# A helical minibinder against a Corynebacterium biotin carrier protein

A loop proline, with a phenylalanine beside it, forms a nonpolar knob among the strands of this binding site. The target is a putative biotin carboxyl carrier protein from Corynebacterium, and the binder has 86 residues.

Target sequence: MNKEQSNMDGKVNRMDICAPFAGVVHYHVTPGQRVEPGETLAVVEAVKLEAPVVSPVAGTVGSLDRDDFSNVDGGDRIVAITD

Starting binder sequence: DEEEEDESPELSPEITAEIIESAREKAEERRDKLPSMSKKEIRRLARSLAESSKKGDVPDDKAEKYIALFIQVFFTFSKVILSQMQ

Folding the sequences together gives this model.
Amino acid sequence: MNKEQSNMDGKVNRMDICAPFAGVVHYHVTPGQRVEPGETLAVVEAVKLEAPVVSPVAGTVGSLDRDDFSNVDGGDRIVAITD
Amino acid sequence: DEEEEDESPELSPEITAEIIESAREKAEERRDKLPSMSKKEIRRLARSLAESSKKGDVPDDKAEKYIALFIQVFFTFSKVILSQMQ
């Protein structure tokens, strides 16, 4: 399957935001919320660190892929940002 | 003029933007290697890159957040790249 790239002009149709490492996710946004680059979407709480997870692009919060306060692993998708 | 000391536990917007751009660039540089890497290998690479990218002017109490943010963004762009290469 070969699909036209949505990023050709720097636009992203959908970006899956990933956790940096294992921890408990706490969302700071809700579906439909508009965000800007650098805005905190969630915090991943590990034993010694609460790591903010930010959006690298402007967009609209889509689905939250995990339940709030659930366990995630590094690299797990936790929320999507759509343009 | 002397600026107010940054006493926030959070990274500044300027540093955050720097990390986002750097992690994006590093992931793009490795586009051809990403499909052959496991998730654990990508995480290890991301951590190594984050540590080498961290400037000495980032305070120690923020160094952990710097590294975590870099890894998060590197994972995110790696997944974008991988999804485009199917």
């Amino acid at each position: 399957m070969n699909k036209e790239q949505s990023n050709m002009d720097g636009k992203v149709n959908r970006m899956d935001i990933c956790a940096p490492f294992a921890g408990v996710v706490h969302y700071h946004v809700t579906p439909g919320q508009r965000v800007e680059p650098g805005e905190t979407l969630a915090v991943v709480e590990a034993v010694k660190l609460e790591a903010p997870v930010v959006s690298p692009v402007a967009g609209t919060v889509g689905s939250l892929d995990r339940d709030d306060f659930s366990n995630v692993d590094g690299g797990d998708r936790i929320v999507a940002i759509t343009d | 003029d002397e600026e107010e000391e940054d006493e926030s536990p959070e990274l500044s917007p300027e540093i955050t933007a720097e990390i986002i751009e750097s992690a994006r660039e590093k992931a793009e540089e490795r586009r051809d290697k990403l499909p052959s890497m496991s998730k654990k290998e990508i995480r290890r690479l991301a951590r190594s890159l984050a540590e080498s990218s961290k400037k000495g002017d980032v305070p120690d109490d923020k160094a952990e957040k710097y590294i975590a943010l870099f890894i998060q963004v590197f994972f995110t762009f790696s997944k974008v790249i991988l999804s485009q290469m199917q």

All structures and outcomes here are computed predictions, and none is confirmed by experiment. Each variant makes substitutions in the template, meaning the best binder so far, which at first is the starting design.

## Binder contacts around target Pro56 and Val54

The first variant combines I20T and E64N. Binder Ile20, in helix 1, rests on target Pro56, and binder Glu64, in helix 3, lies against target Leu49. Given these substitutions, the variant is expected to fall far short of the template in binding. It has no reliable placement on the target. Both side chains lose nonpolar surface, which may weaken their packing.

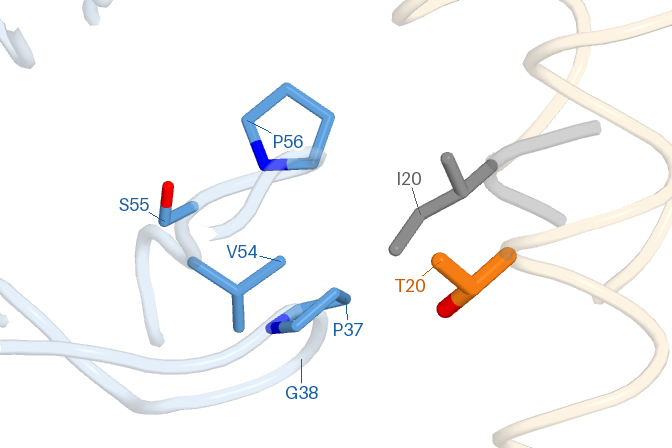
I20T laid onto the template's pose, with the old side chain gray, the new one orange, and target residues including Val54 and Pro56 blue. The close-ups each come from a single predicted structure, whose polar contacts are dashed; some don't hold up in repeat predictions, and the text doesn't count them.

Next come Q72L and Q84T, both in helix 3. Binder Gln72 sits against target Pro20 and Val53 and hydrogen-bonds to the Val54 backbone, while binder Gln84 only grazes target Gln5. For this binder, the pair is predicted to hinder binding severely. No dependable pose emerges. Leucine's side chain cannot form a hydrogen bond, a plausible cause.

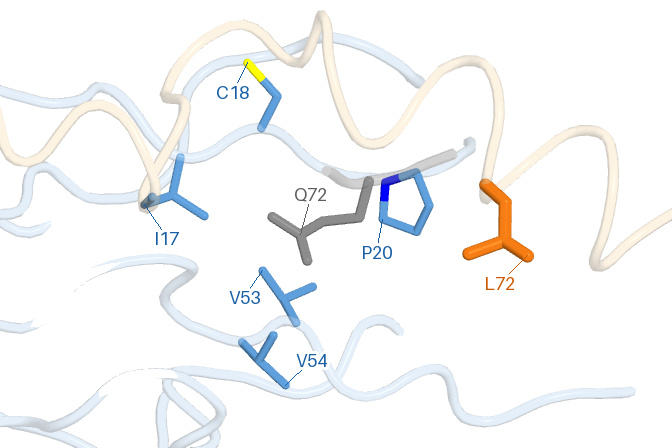
Q72L overlaid on the template's pose beside target Pro20, Val53 and Val54.

I20E and F77Y change two binder residues that touch target Pro56, with Phe77 also reaching target Met15. The variant's predicted affinity sinks far below the template's. Binder Glu20 only skims target Ser55, Pro56 and Val57, and binder Tyr77 keeps Met15 but loses Pro56. Charged and hydroxyl groups probably suit the nonpolar proline ring poorly.

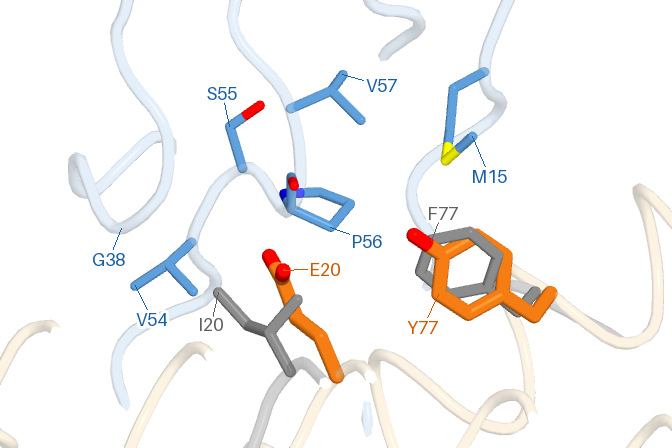
I20E and F77Y near target Met15, Ser55, Pro56 and Val57.

Q72N shortens the binder side chain that bonds to the backbone of target Val54, and Q84E puts a charge near target Gln5. In predicted binding, the advantage goes to the template by a wide margin. The variant's pose is uncertain. Asparagine keeps the amide but, being one carbon shorter, may not reach the strand.

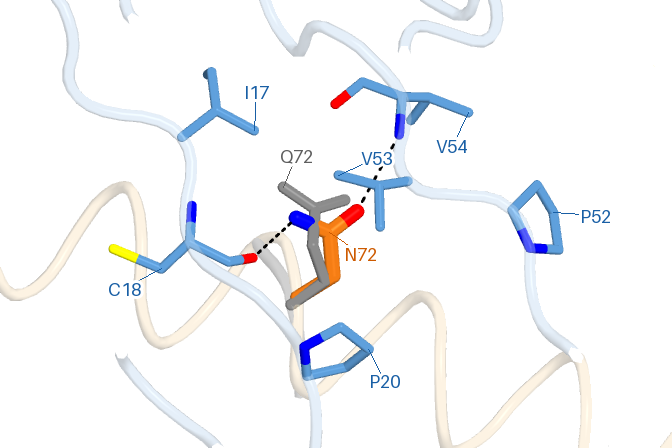
Q72N with target Pro20, Val53 and Val54.

R43E reverses a helix 2 charge that lightly touches target Pro20, and Q72M replaces the binder's link to the backbone of target Val54. The complex is modelled to bind far less tightly than the template's, and its geometry is unresolved. Methionine has roughly glutamine's length without its amide, suggesting that reach alone is insufficient, though R43E may contribute.

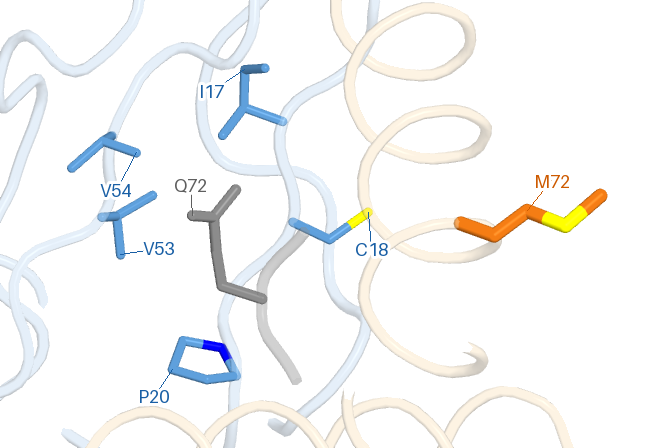
Q72M placed on the template's pose near target Pro20 and Val54.

## Helix 3 along target Met15 to Phe21

R43G, I71R and T76Y come together. Binder Arg43 brushes target Pro20, and binder Ile71 rests on it. Binder Thr76 meets target Met15 and Ile17 and hydrogen-bonds to the Cys18 backbone. With these substitutions, the binder is predicted to rank far below the template.

The pose shifts, and binder Gly43 makes no lasting contact. Binder Arg71 bonds to the backbone of target Pro20 and touches Phe21, while binder Tyr76 bonds to the backbone of target Arg14 and touches Met15 and Asp16. Some packing is gained elsewhere, but binder Ala68, Gln72 and Phe77 lose target Phe21, Pro20 and Pro56, respectively. The larger side chains probably displace the helix, so new hydrogen bonds need not mean a better fit.

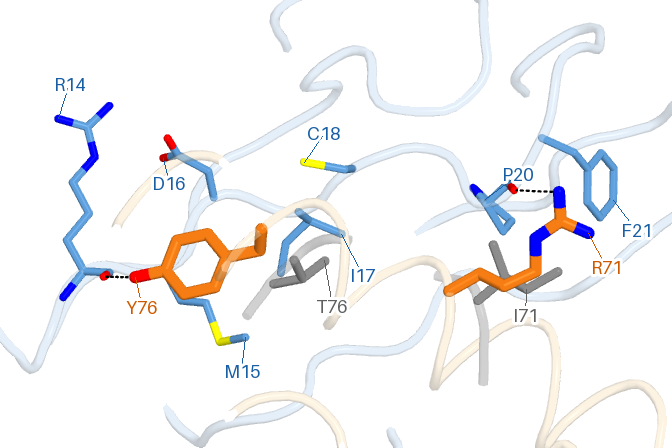
T76Y and I71R with target Arg14, Met15, Asp16, Pro20 and Phe21.

K65R, F77L and Q84V span helix 3. Binder Lys65 bonds to the backbone of target Glu50, Phe77 covers target Met15 and Pro56, and Gln84 grazes target Gln5. Given these changes, the variant is expected to bind far more weakly than the template. It finds no trustworthy pose. Leucine may be too small to bridge the phenylalanine's two partners, but its effect is not isolated.

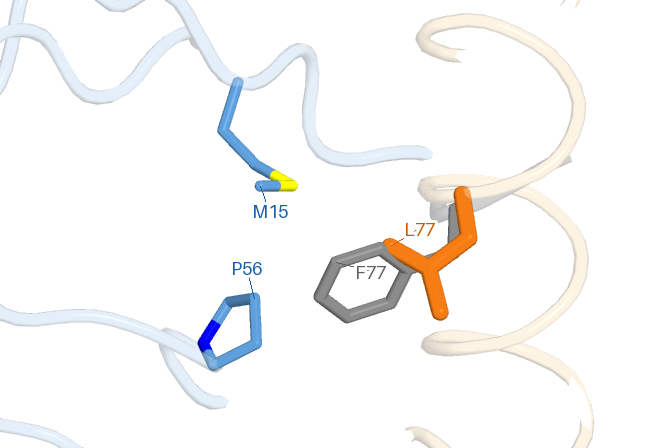
F77L with target Met15 and Pro56.

I71W and T76W put tryptophans at the binder positions touching target Pro20 and the Met15 to Cys18 strand. For this binder, they are predicted to impair binding greatly. The placement is unreliable. As with arginine and tyrosine at these positions, bulk probably prevents a close approach.

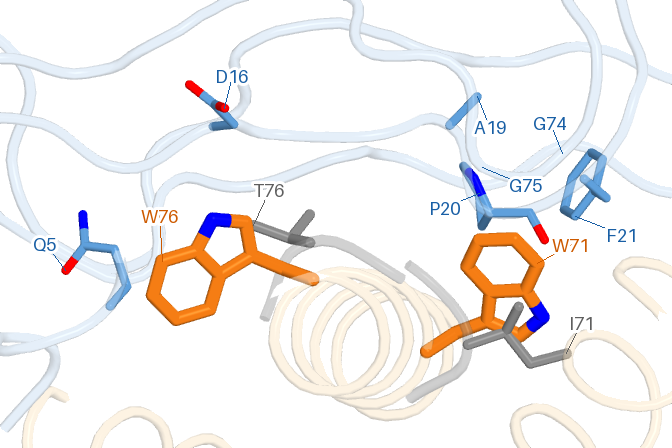
T76W and I71W with target Asp16, Pro20, Phe21 and Gly75.

R24I changes a helix 1 residue with no stable target contact, and Q72D replaces the amide bonded to target Val54. Predicted affinity drops far below the template's, with no settled pose. Aspartate is short and cannot donate a hydrogen bond when charged. Leucine, asparagine, methionine and aspartate together suggest that binder position 72 needs both length and an amide, although none is tested alone.

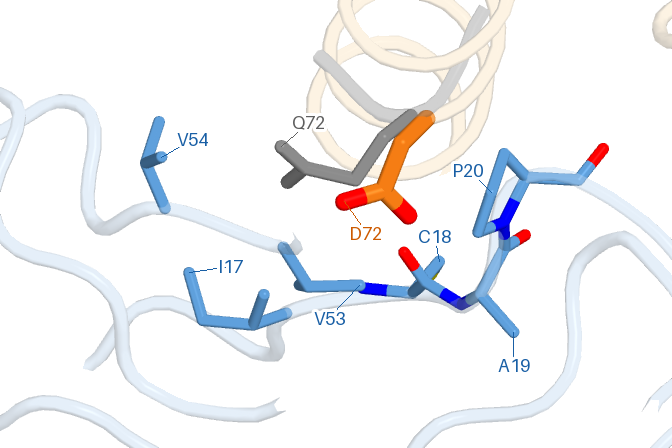
Q72D superimposed on the template's pose by target Pro20, Val53 and Val54.

## The target loop from Gly74 to Arg77

K39R, D61S and K79E alter three charged binder residues. Lys39 touches target Gly75 and forms a salt bridge with target Asp76. Lys79 lies on target Cys18 and bonds to the Gly75 backbone, while Asp61 has no steady partner on the target. Predicted binding strongly favors the template. No clear pose results. A glutamate at binder position 79 cannot donate the backbone bond and may be repelled by nearby target aspartates.

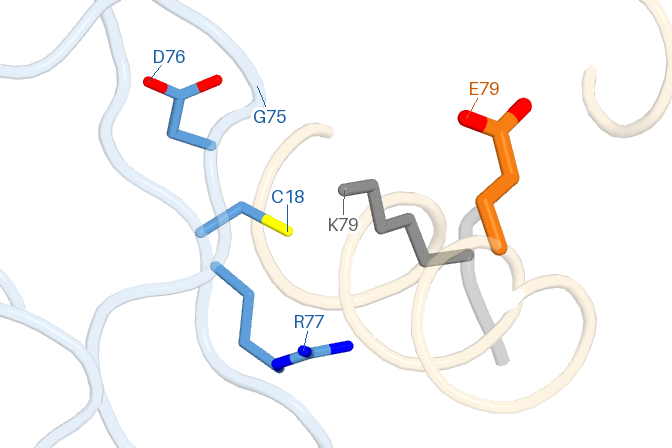
K79E laid onto the template's pose near target Cys18, Gly75, Asp76 and Arg77.

K39E, R43Q and F75V affect the salt bridge to target Asp76, the light contact with target Pro20, and the binder ring covering target Cys18, Pro20, Gly74 and Gly75. The complex is computed to bind less tightly than the template's. Binder Glu39 loses contact, and Val75 merely grazes target Cys18. Binder Gln43 gains a bond to the backbone of target Gly74, and Gln72 reaches target Ile17, but these apparently do not repay the lost charge pair and aromatic cover.

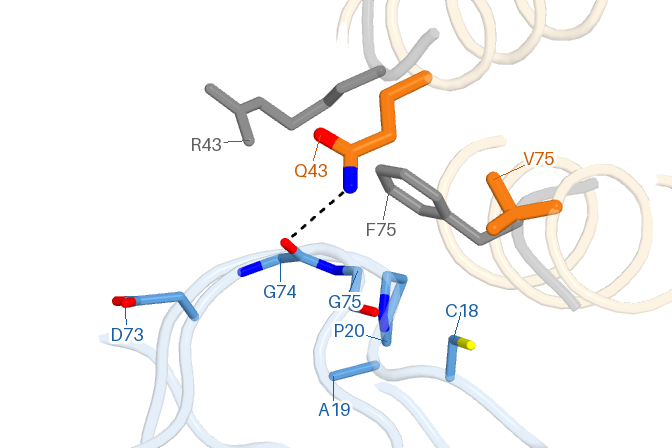
F75V and R43Q with target Cys18, Pro20, Gly74 and Gly75.

## Helix 3 across the target strands

V73L and V80N replace two binder valines, the first just reaching target Pro56 and the second resting on target Met15. With both, the binder is predicted to rank above the template. Binder Leu73 now lies against target Val54 and Pro56, and Asn80 retains target Met15, although binder Lys79 loses its bond to target Gly75. The longer leucine plausibly fills a nonpolar gap, but the asparagine may also help. Both substitutions carry forward into the new template.

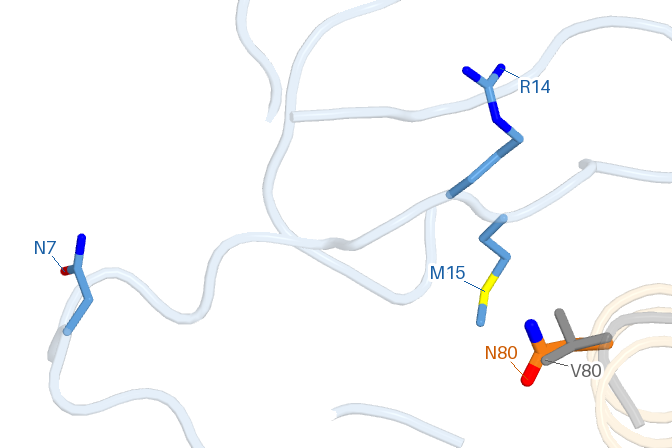
V80N with target Asn7, Arg14 and Met15.

E4N, L69V and S83R follow. Binder Leu69 touches target Val54, while Glu4, in a binder loop, and Ser83, in helix 3, have no lasting contacts. Given these substitutions, the variant is expected to surpass the template in binding.

Binder Arg83 forms a salt bridge with target Asp16, lies against target Arg14 and bonds to its backbone, despite their like charges. Binder Val69 and Lys65 now touch target Pro52, and Asn80 gains packing against target Asp16 as Lys79 loses it. Binder Asn4 stays out of contact. The arginine probably helps by extending the interface, though its share cannot be separated. All three substitutions join the template.

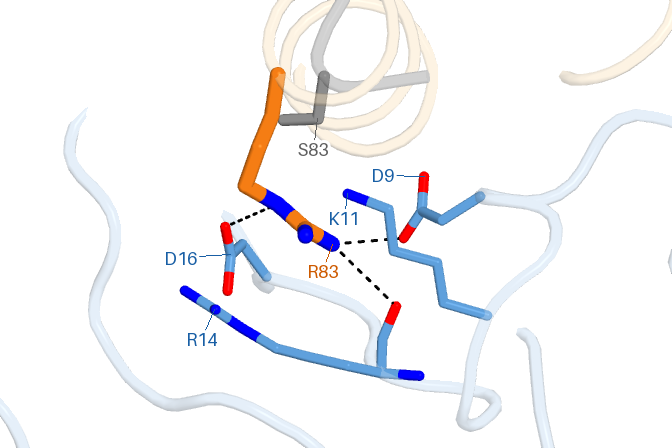
S83R with target Asp9, Lys11, Arg14 and Asp16.

R30V and I67V change binder residues without steady target contacts, and L73A trims the side chain on target Val54 and Pro56. The variant's predicted affinity falls far below the template's. None of the new residues holds a contact, though binder Phe75 gains one with target Cys18. This supports a gap-filling role for Leu73, but the other substitutions could also disturb the binder's fold.

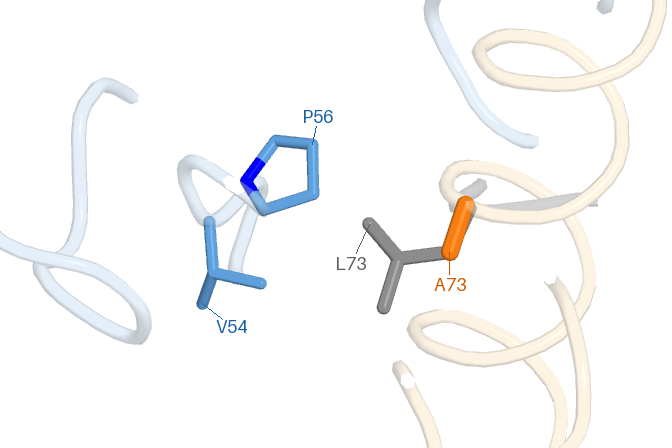
L73A with target Val54 and Pro56.

## Around target Cys18 and Pro20

R43V removes a glancing contact with target Pro20 and Phe21, and K79H replaces a lysine lying against target Cys18 and Arg77. In predicted binding, variant and template roughly tie. Binder Val43 makes no stable contact, while His79 touches target Cys18 and Asp16 and hydrogen-bonds to the latter. The new contacts may offset the lost ones. The template stays unchanged.

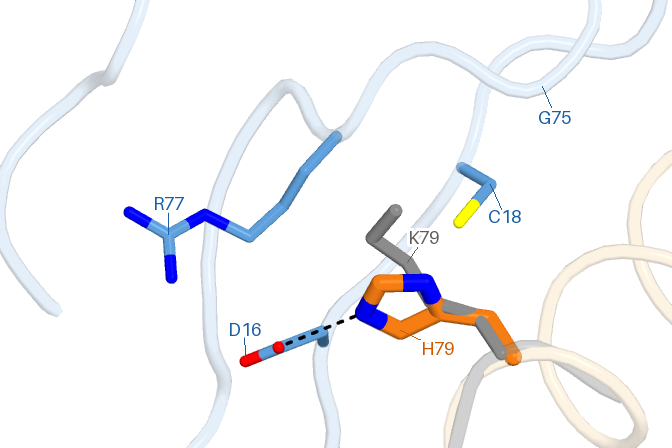
K79H with target Asp16, Cys18, Gly75 and Arg77.

R43Q alters the same glancing contact, and I71Y enlarges the binder residue on target Pro20. The complex is modelled to bind less tightly than the template's. Both new side chains only brush the target. Binder Ala68 loses target Phe21, although Ile20 gains target Pro37. Together with the arginine and tryptophan variants, this suggests that binder position 71 suits a compact side chain.

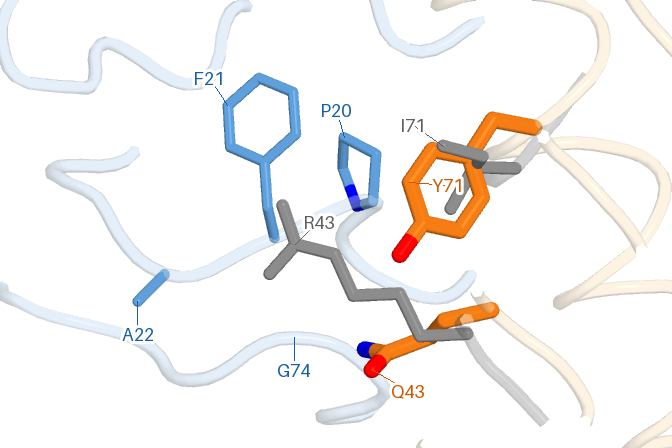
R43Q and I71Y with target Pro20, Phe21 and Gly74.

## The surface around target Pro52 and Pro56

I20M, F77K and K79F replace two binder residues on target Pro56 and one on target Cys18 and Arg77. With them, the binder is expected to rank far below the template. Its position on the target is undetermined. As with I20E, a charge facing the proline, here binder Lys77, is a likely liability.

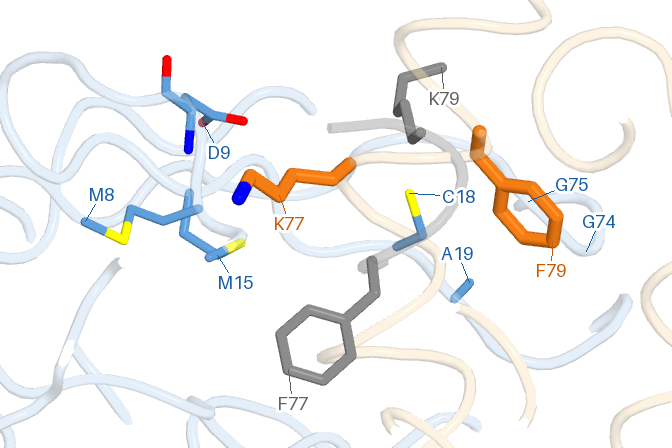
K79F and F77K overlaid on the template's pose near target Met15, Cys18 and Gly75.

E28R changes a helix 1 residue without steady target contact, and V69G removes the side chain on target Pro52. Given the pair, the variant is expected to fall far short of the template in binding. No credible pose appears. Glycine offers little packing surface and tends to destabilize helices, and either could explain the loss.

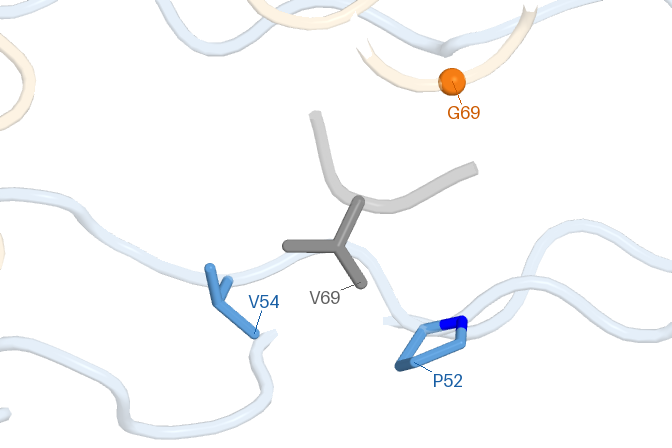
V69G set on the template's pose beside target Pro52 and Val54.

## The whole interface

The best design carries E4N, L69V, V73L, V80N and S83R. It is predicted to bind far better than the starting design, and its interface is modelled with confidence.

Final binder sequence: DEENEDESPELSPEITAEIIESAREKAEERRDKLPSMSKKEIRRLARSLAESSKKGDVPDDKAEKYIAVFIQLFFTFSKNILRQMQ

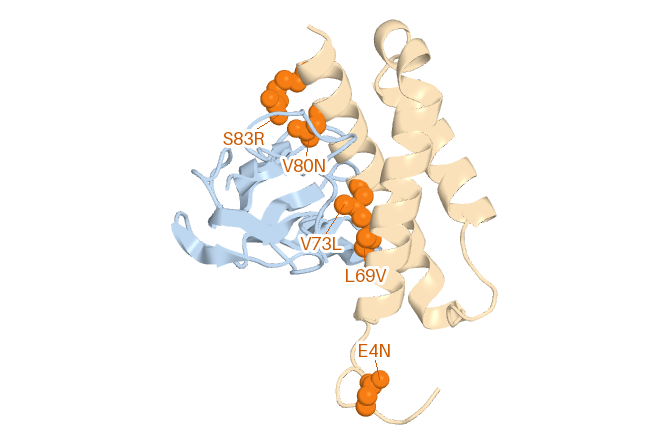
The final complex, with the target pale blue, the binder pale orange, and side chains that differ from the start as orange spheres.

The predictions favor a closely seated helix that combines nonpolar packing with hydrogen bonds to the target's backbone. Binder Gln72 supplies a long amide for target Val54, Thr76 a small hydroxyl-bearing side chain for target Cys18, and Lys65 a donor for target Glu50. Binder Asn80 and Arg83 continue this pattern at target Asp16 and Arg14. Positive charges at binder positions 39 and 83 pair with target Asp76 and Asp16.

For packing, the favored binder has compact Ile71 and aromatic Phe75 on target Pro20, Val69 on target Pro52, and hydrophobic Ile20, Leu73 and Phe77 around target Pro56. Binder positions 43 and 79 allow some variation.

Because the substitutions come in groups, these preferences are inferences. The predictions argue against replacing binder Gln72, adding bulk at 71 or 76, cutting 69 to glycine, shrinking 73 or 75, placing acids at 39 or 79, and pointing charges at target Pro56.